# Nanobody Mutations at an Interface with Bacterial Aspartyl-tRNA Synthetase

Target, a bacterial aspartyl-tRNA synthetase sequence: MQIILNQTERDILFRQDPTTRHDGGYQSFLIHLQKNTNRATGDLTLTMQDLEKIPRYAFDYGNGGWEGRLKNIFQRHLGLRLGRE

Starting nanobody, numbered sequentially along the chain: QVQLVETGGGLVQAGGSLRLSCAASGRSIIIGTMAWFRQAPGTEREFVALIGLLRGTNYADSVKGRFVISRDNDKNMAYLQMNSLKSEDTAIYYCGARGLLYRGSRRRPDGYQYWGQGTQVTVSS

Backbone model:
């Protein structure tokens, strides 16, 4: 599935320091998303695994910072529940 | 915007199996839920099965354990495997789809934006 991130959404995604990729599953996932995003155009291709991880990291770990950040990146594309129906 | 084409309908003996396919084409929205409905003559279009983008499924009671819905998000395909078919399964089967942000009941026809032409399934005794 392909989406186009606006500049604000890209800025939020790319704020994550790539050297954090080994700090945990959430940080590794954000760096994976950075690698699959064309920063100049905002093109991002999401796999089925990515689509499952977005709401999982946002809602299932009890971390409001993760929820807020993933909403700020993806809510315009995936809605309030980040693709969960 | 989105076009749906059903294939795989036909005539089958009671107790037999049939697999329906629904191909979605078009690029204007993210397709969320896809579903199968059916309509026999003189009846309303009735819910059969649905599958969400994240592959959560729901079935009508009359088909639970006999029908299996699946999807391939890379190909924009949905499938309905129909096993242990009965004469009361005879109907035109319709594929429905809705955008991920679209609202309304997923078990009602008015919850869907796009429909295929339908494919006839006939189960003979």
């Amino acid at each position: 599935m392909q989406i186009i991130l606006n500049q604000t959404e890209r800025d939020i995604l790319f704020r994550q320091d790539p050297t954090t990729r080994h700090d945990g599953g959430y940080q590794s996932f954000l760096i994976h998303l950075q690698k699959n995003t064309n920063r100049a155009t905002g093109d991002l291709t999401l796999t089925m695994q990515d689509l499952e991880k977005i709401p999982r990291y946002a809602f299932d770990y009890g971390n409001g910072g993760w929820e807020g950040r993933l909403k700020n990146i993806f809510q315009r594309h995936l809605g309030l529940r980040l693709g969960r129906e | 915007q989105v076009q749906l084409v059903e294939t795989g309908g036909g005539l089958v003996q009671a107790g037999g199996s049939l697999r329906l396919s629904c191909a979605a084409s078009g690029r204007s929205i993210i397709i969320g839920t896809m579903a199968w409905f059916r309509q026999a003559p003189g009846t309303e279009r009735e819910f059969v099965a649905l599958i969400g983008l994240l592959r959560g499924t729901n079935y009508a009671d009359s088909v639970k354990g006999r029908f299996v819905i699946s999807r391939d998000n890379d190909k924009n395909m949905a499938y309905l495997q129909m096993n242990s078919l009965k004469s009361e399964d005879t109907a035109i089967y319709y594929c429905g789809a809705r955008g991920l942000l679209y609202r309304g009941s997923r078990r009602r026809p008015d919850g869907y934006q796009y429909w295929g032409q339908g494919t006839q399934v006939t189960v003979s005794s």

All structures and binding outcomes described here were computationally predicted rather than measured.

## The CDR loops around the target's C-terminus

The T33S/S105N mutant was predicted to improve binding over the starting nanobody. In CDR1, Thr33 had donated or accepted a hydrogen bond with target Glu85, the last residue of the modelled chain. Ser33 kept this bond and added a backbone hydrogen bond to the same residue. CDR3 position 105 had no persistent target contact as either serine or asparagine. The extra bond may explain the gain, although the two mutations were not separated. Both were carried forward in the best design so far.

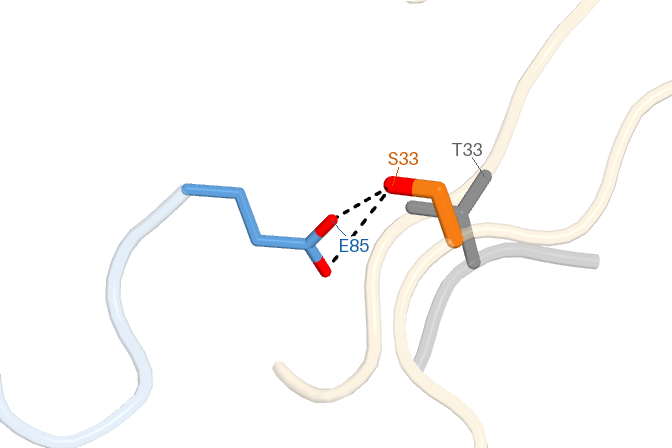
T33S beside target Glu85, with the old side chain in gray, the new one in orange and target residues in blue. Each close-up shows one of several predicted models, with close polar atoms joined by dashes; the description keeps to bonds found in a majority of the models.

S33Y/R98N was predicted to impair binding severely. In the best design so far, Ser33 hydrogen-bonded to Glu85 while CDR3 Arg98 formed a salt bridge with it. The mutant could not be placed reliably on the target. Tyrosine may be too bulky to replace serine here, and asparagine lacks arginine's charge and reach, so either could have been responsible.

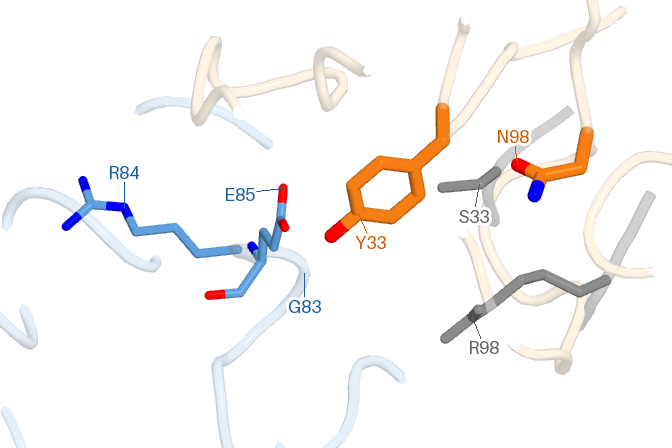
S33Y/R98N with target Gly83, Arg84 and Glu85.

For L53M/L100T, the prediction was a large loss of binding, with no dependable bound structure. CDR2 Leu53 had made a backbone hydrogen bond to Glu85, which methionine could in principle retain. CDR3 Leu100 had rested against target Leu78, Gly83 and Glu85. The smaller, more polar threonine would probably cover that surface less well, though its effect was not isolated.

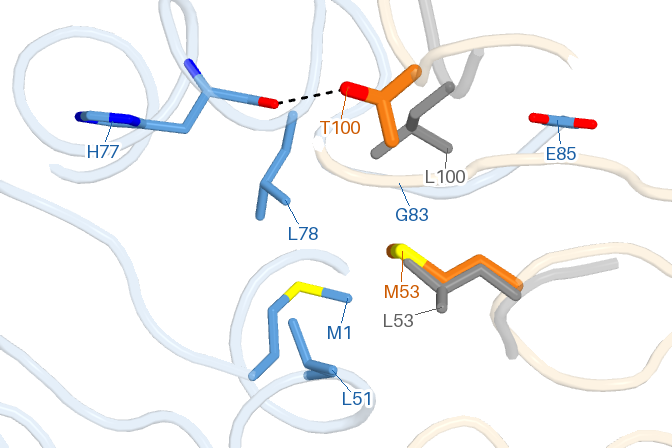
L53M/L100T with target residues including Leu78, Gly83 and Glu85.

R98I alone was predicted to weaken binding sharply. Isoleucine cannot form the salt bridge that Arg98 made with Glu85, and the binding geometry became uncertain. As a single mutation, it showed that the model depended heavily on this arginine, plausibly for its long, positively charged side chain.

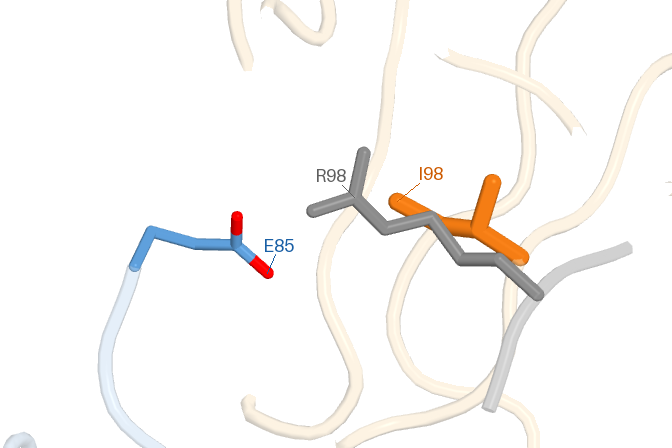
R98I beside target Glu85.

S33T/G52S left predicted binding essentially unchanged. Thr33 made both of the hydrogen bonds to Glu85 that Ser33 had made, so the backbone bond did not require serine. In CDR2, Ser52 packed against Glu85, which Gly52 had only grazed. Meanwhile, target Met48 lost contact with binder Leu54 and Arg55 and gained it with framework Asn73. These exchanges brought no net advantage, and neither mutation was kept.

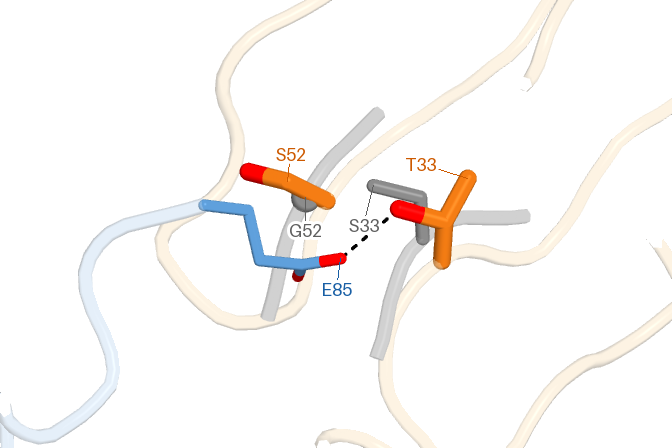
S33T/G52S beside target Glu85.

## CDR2 and the Met48–Leu51 surface

L54F/R55K greatly impaired predicted binding. Binder Leu54 had lain between the target's helical Met48 and Leu51 and its loop residues Gly83 and Arg84, with binder Arg55 also against Met48. No convincing arrangement emerged for the mutant. A rigid phenyl ring may not fit the space that leucine occupied, while lysine keeps the charge of arginine but loses its flat guanidinium group.

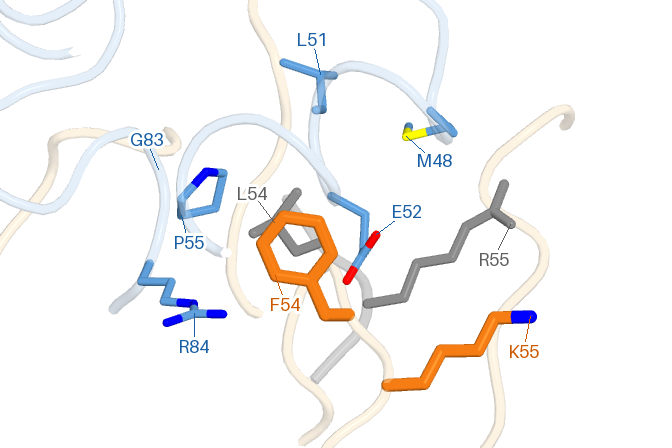
L54F/R55K with target Met48, Leu51, Glu52, Pro55, Gly83 and Arg84.

With G32A/L54I, binding was predicted to fall steeply, and the nanobody's placement was unresolved. CDR1 Gly32 had made only marginal contact with Glu85, but glycine can allow backbone conformations that alanine disfavors. Isoleucine matches leucine in size yet branches nearer the backbone, which could disturb the fit against Met48 and Leu51. Either explanation remained possible.

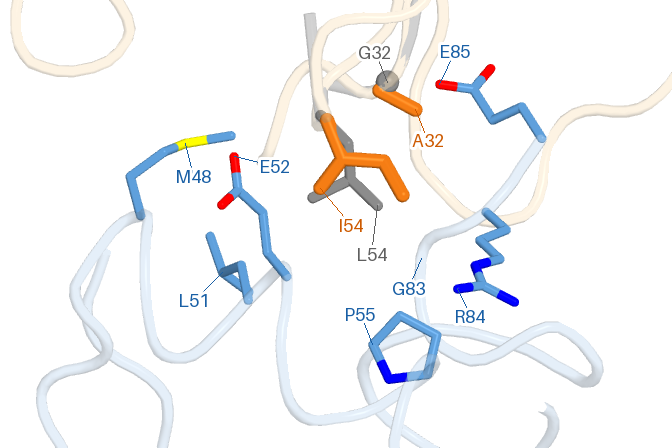
G32A/L54I overlaid on the earlier design's pose, with target residues including Met48, Leu51, Arg84 and Glu85.

## Charge and packing near Glu85 and Leu78

The R98E/L101I mutant was expected to bind far more weakly. Glutamate replaced the positive partner of Glu85 with a like charge, and isoleucine reshaped the CDR3 side chain that had packed against target Leu78. The model found no reliable complex. Given the R98I result, losing the arginine was probably sufficient, so little could be concluded about Ile101.

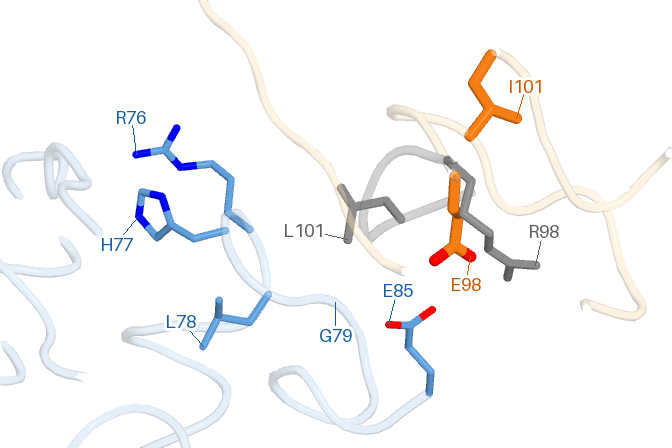
R98E/L101I overlaid on the earlier design's pose, with target Arg76, His77, Leu78, Gly79 and Glu85.

L53D/R98H was predicted to impair binding markedly and gave no trustworthy binding geometry. Aspartate introduced a negative charge at a position that had made a backbone hydrogen bond to the acidic Glu85. Histidine, shorter than arginine and mostly neutral at physiological pH, was unlikely to preserve the salt bridge from position 98.

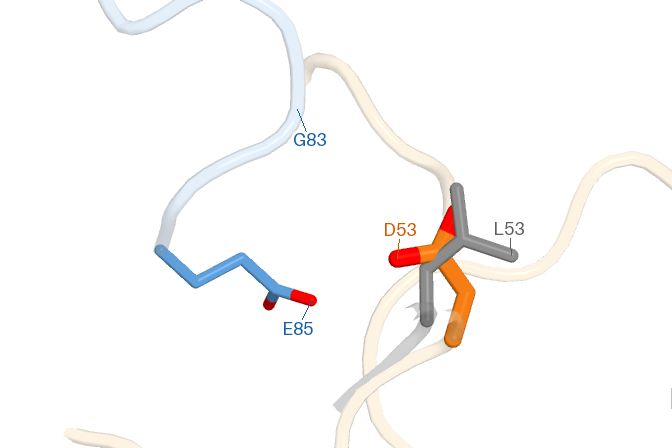
L53D overlaid on the earlier design's pose, with target Gly83 and Glu85.

Combining mutations in CDR1 and CDR2, G32L/L54F produced a large drop in predicted binding. Both added bulk, one where Gly32 had brushed Glu85 and the other where Leu54 had met Met48, Leu51, Gly83 and Arg84. The mutant's position on the target was uncertain. Phe54 had now appeared in two poorly predicted binders, which cast suspicion on it without establishing it as the cause.

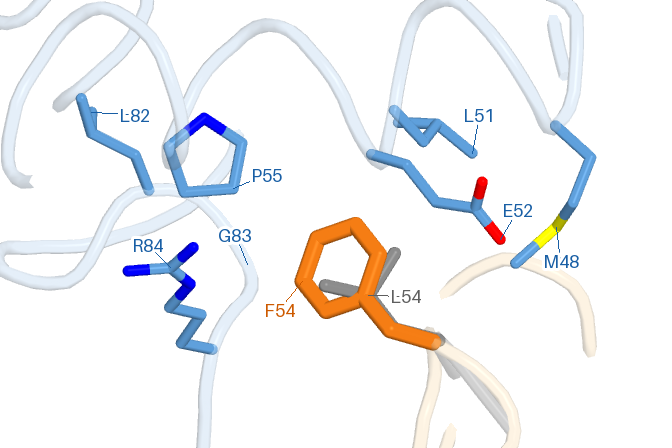
L54F overlaid on the earlier design's pose, with target residues including Met48, Leu51, Gly83 and Arg84.

R98H on its own was predicted to impair binding severely. A well-defined complex with an Arg98–Glu85 salt bridge gave way to an unreliable one. This mutation could therefore account for the L53D/R98H result without any contribution from Asp53. Like the hydrophobic isoleucine, a polar ring did not substitute for arginine.

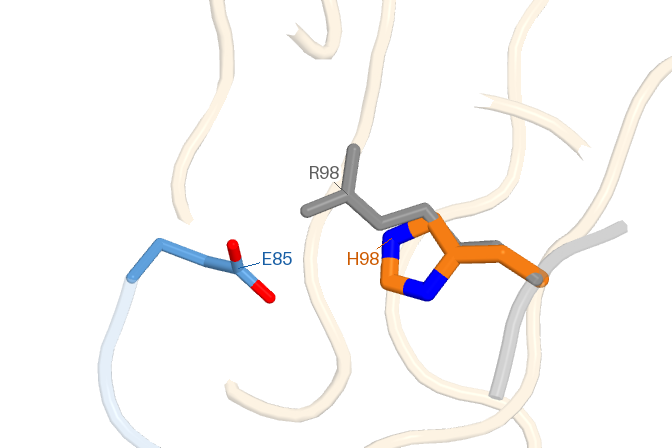
R98H beside target Glu85.

## The base of CDR2 and the CDR3 contacts

G52A was predicted to improve binding. Ala52 touched Glu85 as lightly as Gly52 had, and Met48 again exchanged its contacts with binder Leu54 and Arg55 for one with Asn73. The same exchange had accompanied S33T/G52S without benefit, so the contacts did not explain the gain. A methyl group may have steadied CDR2 or filled a small space that suited serine's hydroxyl less well. Ala52 joined the best design so far.

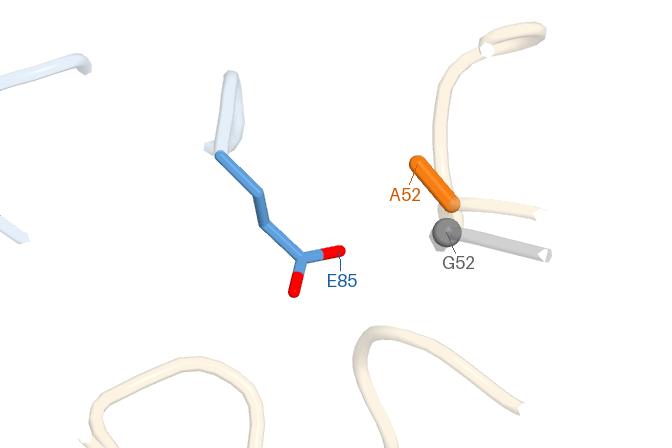
G52A beside target Glu85.

The G56K/L100I mutant improved predicted binding relative to the Ala52 design. CDR2 position 56 had no lasting target contact before or after, and Ile100 covered Leu78, Gly83 and Glu85 just as Leu100 had. The one addition was a contact between binder Leu54 and target Glu52. Isoleucine kept the hydrophobic bulk that threonine had lacked, while lysine may have adjusted the loop or complemented the acidic residues of the site. The gain could not be assigned to either, and both were retained in the best design so far.

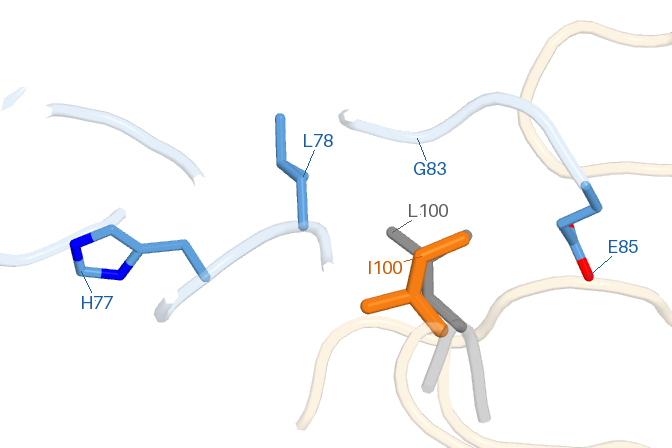
L100I with target His77, Leu78, Gly83 and Glu85.

L101S/R103Y was predicted to impair binding, though less drastically than the earlier losses. Leu101 had packed against target Leu78, whereas Ser101 only skimmed Leu78 and Gly79. Also in CDR3, Tyr103 settled against target Leu80, which Arg103 had scarcely reached. The new aromatic contact apparently did not make up for the lost leucine–leucine packing, although removing the arginine may have carried its own cost.

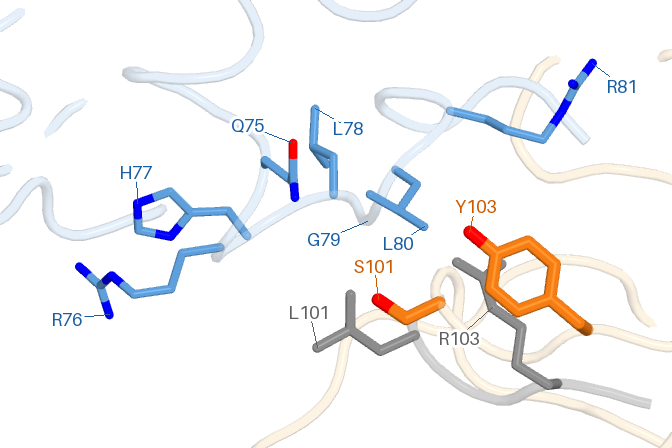
L101S/R103Y with target residues including Leu78, Gly79 and Leu80.

## Leu54 and the side chains flanking Glu85

For L54I/R106K, the model predicted much weaker binding and offered no credible bound arrangement. Leu54 had by then been contacting Leu51, Glu52, Gly83 and Arg84. CDR3 Arg106, which formed a salt bridge with Glu85 in the starting design, had been packing against it. Both mutations preserved general chemistry while altering shape. Their shared Ile54 linked this result to G32A/L54I, but a contribution from Lys106 could not be excluded.

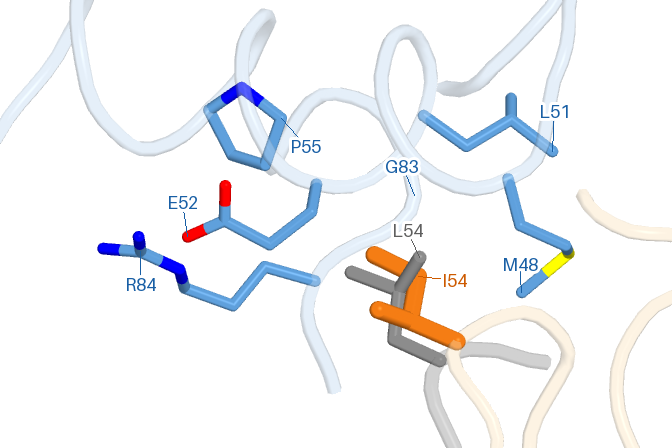
L54I with target Met48, Leu51, Glu52, Pro55, Gly83 and Arg84.

G32Y/R98T was predicted to impair binding heavily. Gly32 and Arg98 each made only slight contact with Glu85 in the best design so far, and the mutant could not be positioned with confidence. Tyrosine may have crowded CDR1. Threonine removed a positive charge near Glu85, which may have mattered even without a close salt bridge, or Arg98 may have helped to support the shape of CDR3.

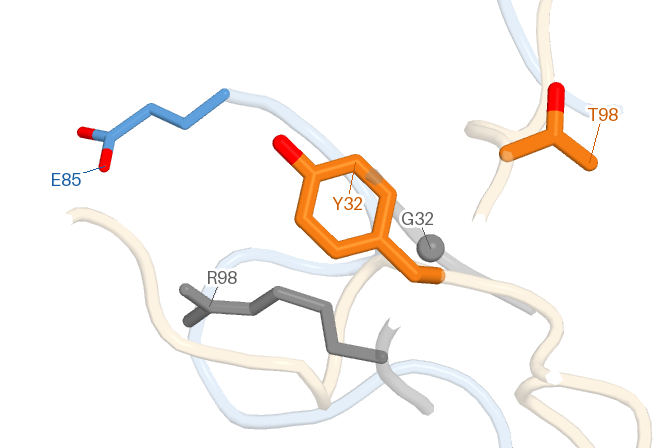
G32Y/R98T beside target Glu85.

## What the target favors

The best design overall carried T33S/G52A/G56K/L100I/S105N. It was predicted to bind far better than the starting nanobody, although its interface was modelled with only moderate confidence.

Final sequence: QVQLVETGGGLVQAGGSLRLSCAASGRSIIIGSMAWFRQAPGTEREFVALIALLRKTNYADSVKGRFVISRDNDKNMAYLQMNSLKSEDTAIYYCGARGILYRGNRRRPDGYQYWGQGTQVTVSS

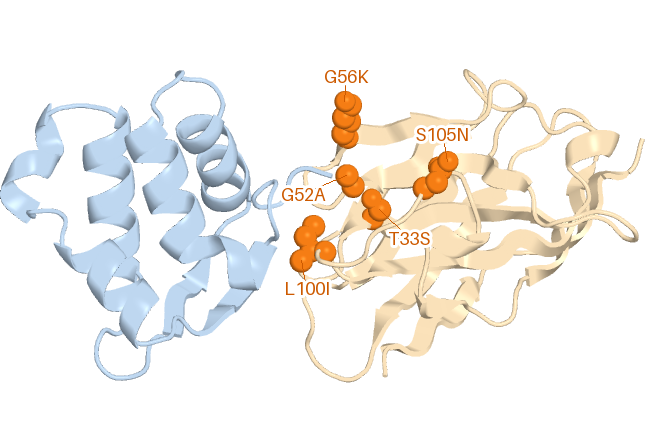
The final complex, with the target in pale blue, the binder in pale orange and side chains that differ from the start as orange spheres.

The predictions favored a binder that surrounded target Glu85 with hydrogen bonds and positive charge. This meant a small hydroxyl-bearing residue at position 33, the backbone hydrogen bond from Leu53, and arginines at 98 and 106. Arg98 had the firmest support, since every mutant lacking it fared far worse, including two single mutants. Alanine was preferred to glycine at position 52.

Around this polar center, the predictions favored closely fitted aliphatic side chains: Leu54 against target Leu51, Glu52, Gly83 and Arg84, isoleucine or leucine at 100 against Leu78 and Gly83, and Leu101 against Leu78. At the margins of the final interface, binder Ile30 met target Met1 and His77, while Asn73 and, once again, Arg55 met Met48.

The clearest change to avoid was replacing Arg98. On the weaker evidence of paired mutations, the predictions also disfavored enlarging Gly32, placing a bulky residue at 33, exchanging Leu54 even for another hydrophobic residue, and putting small polar side chains at 100 or 101.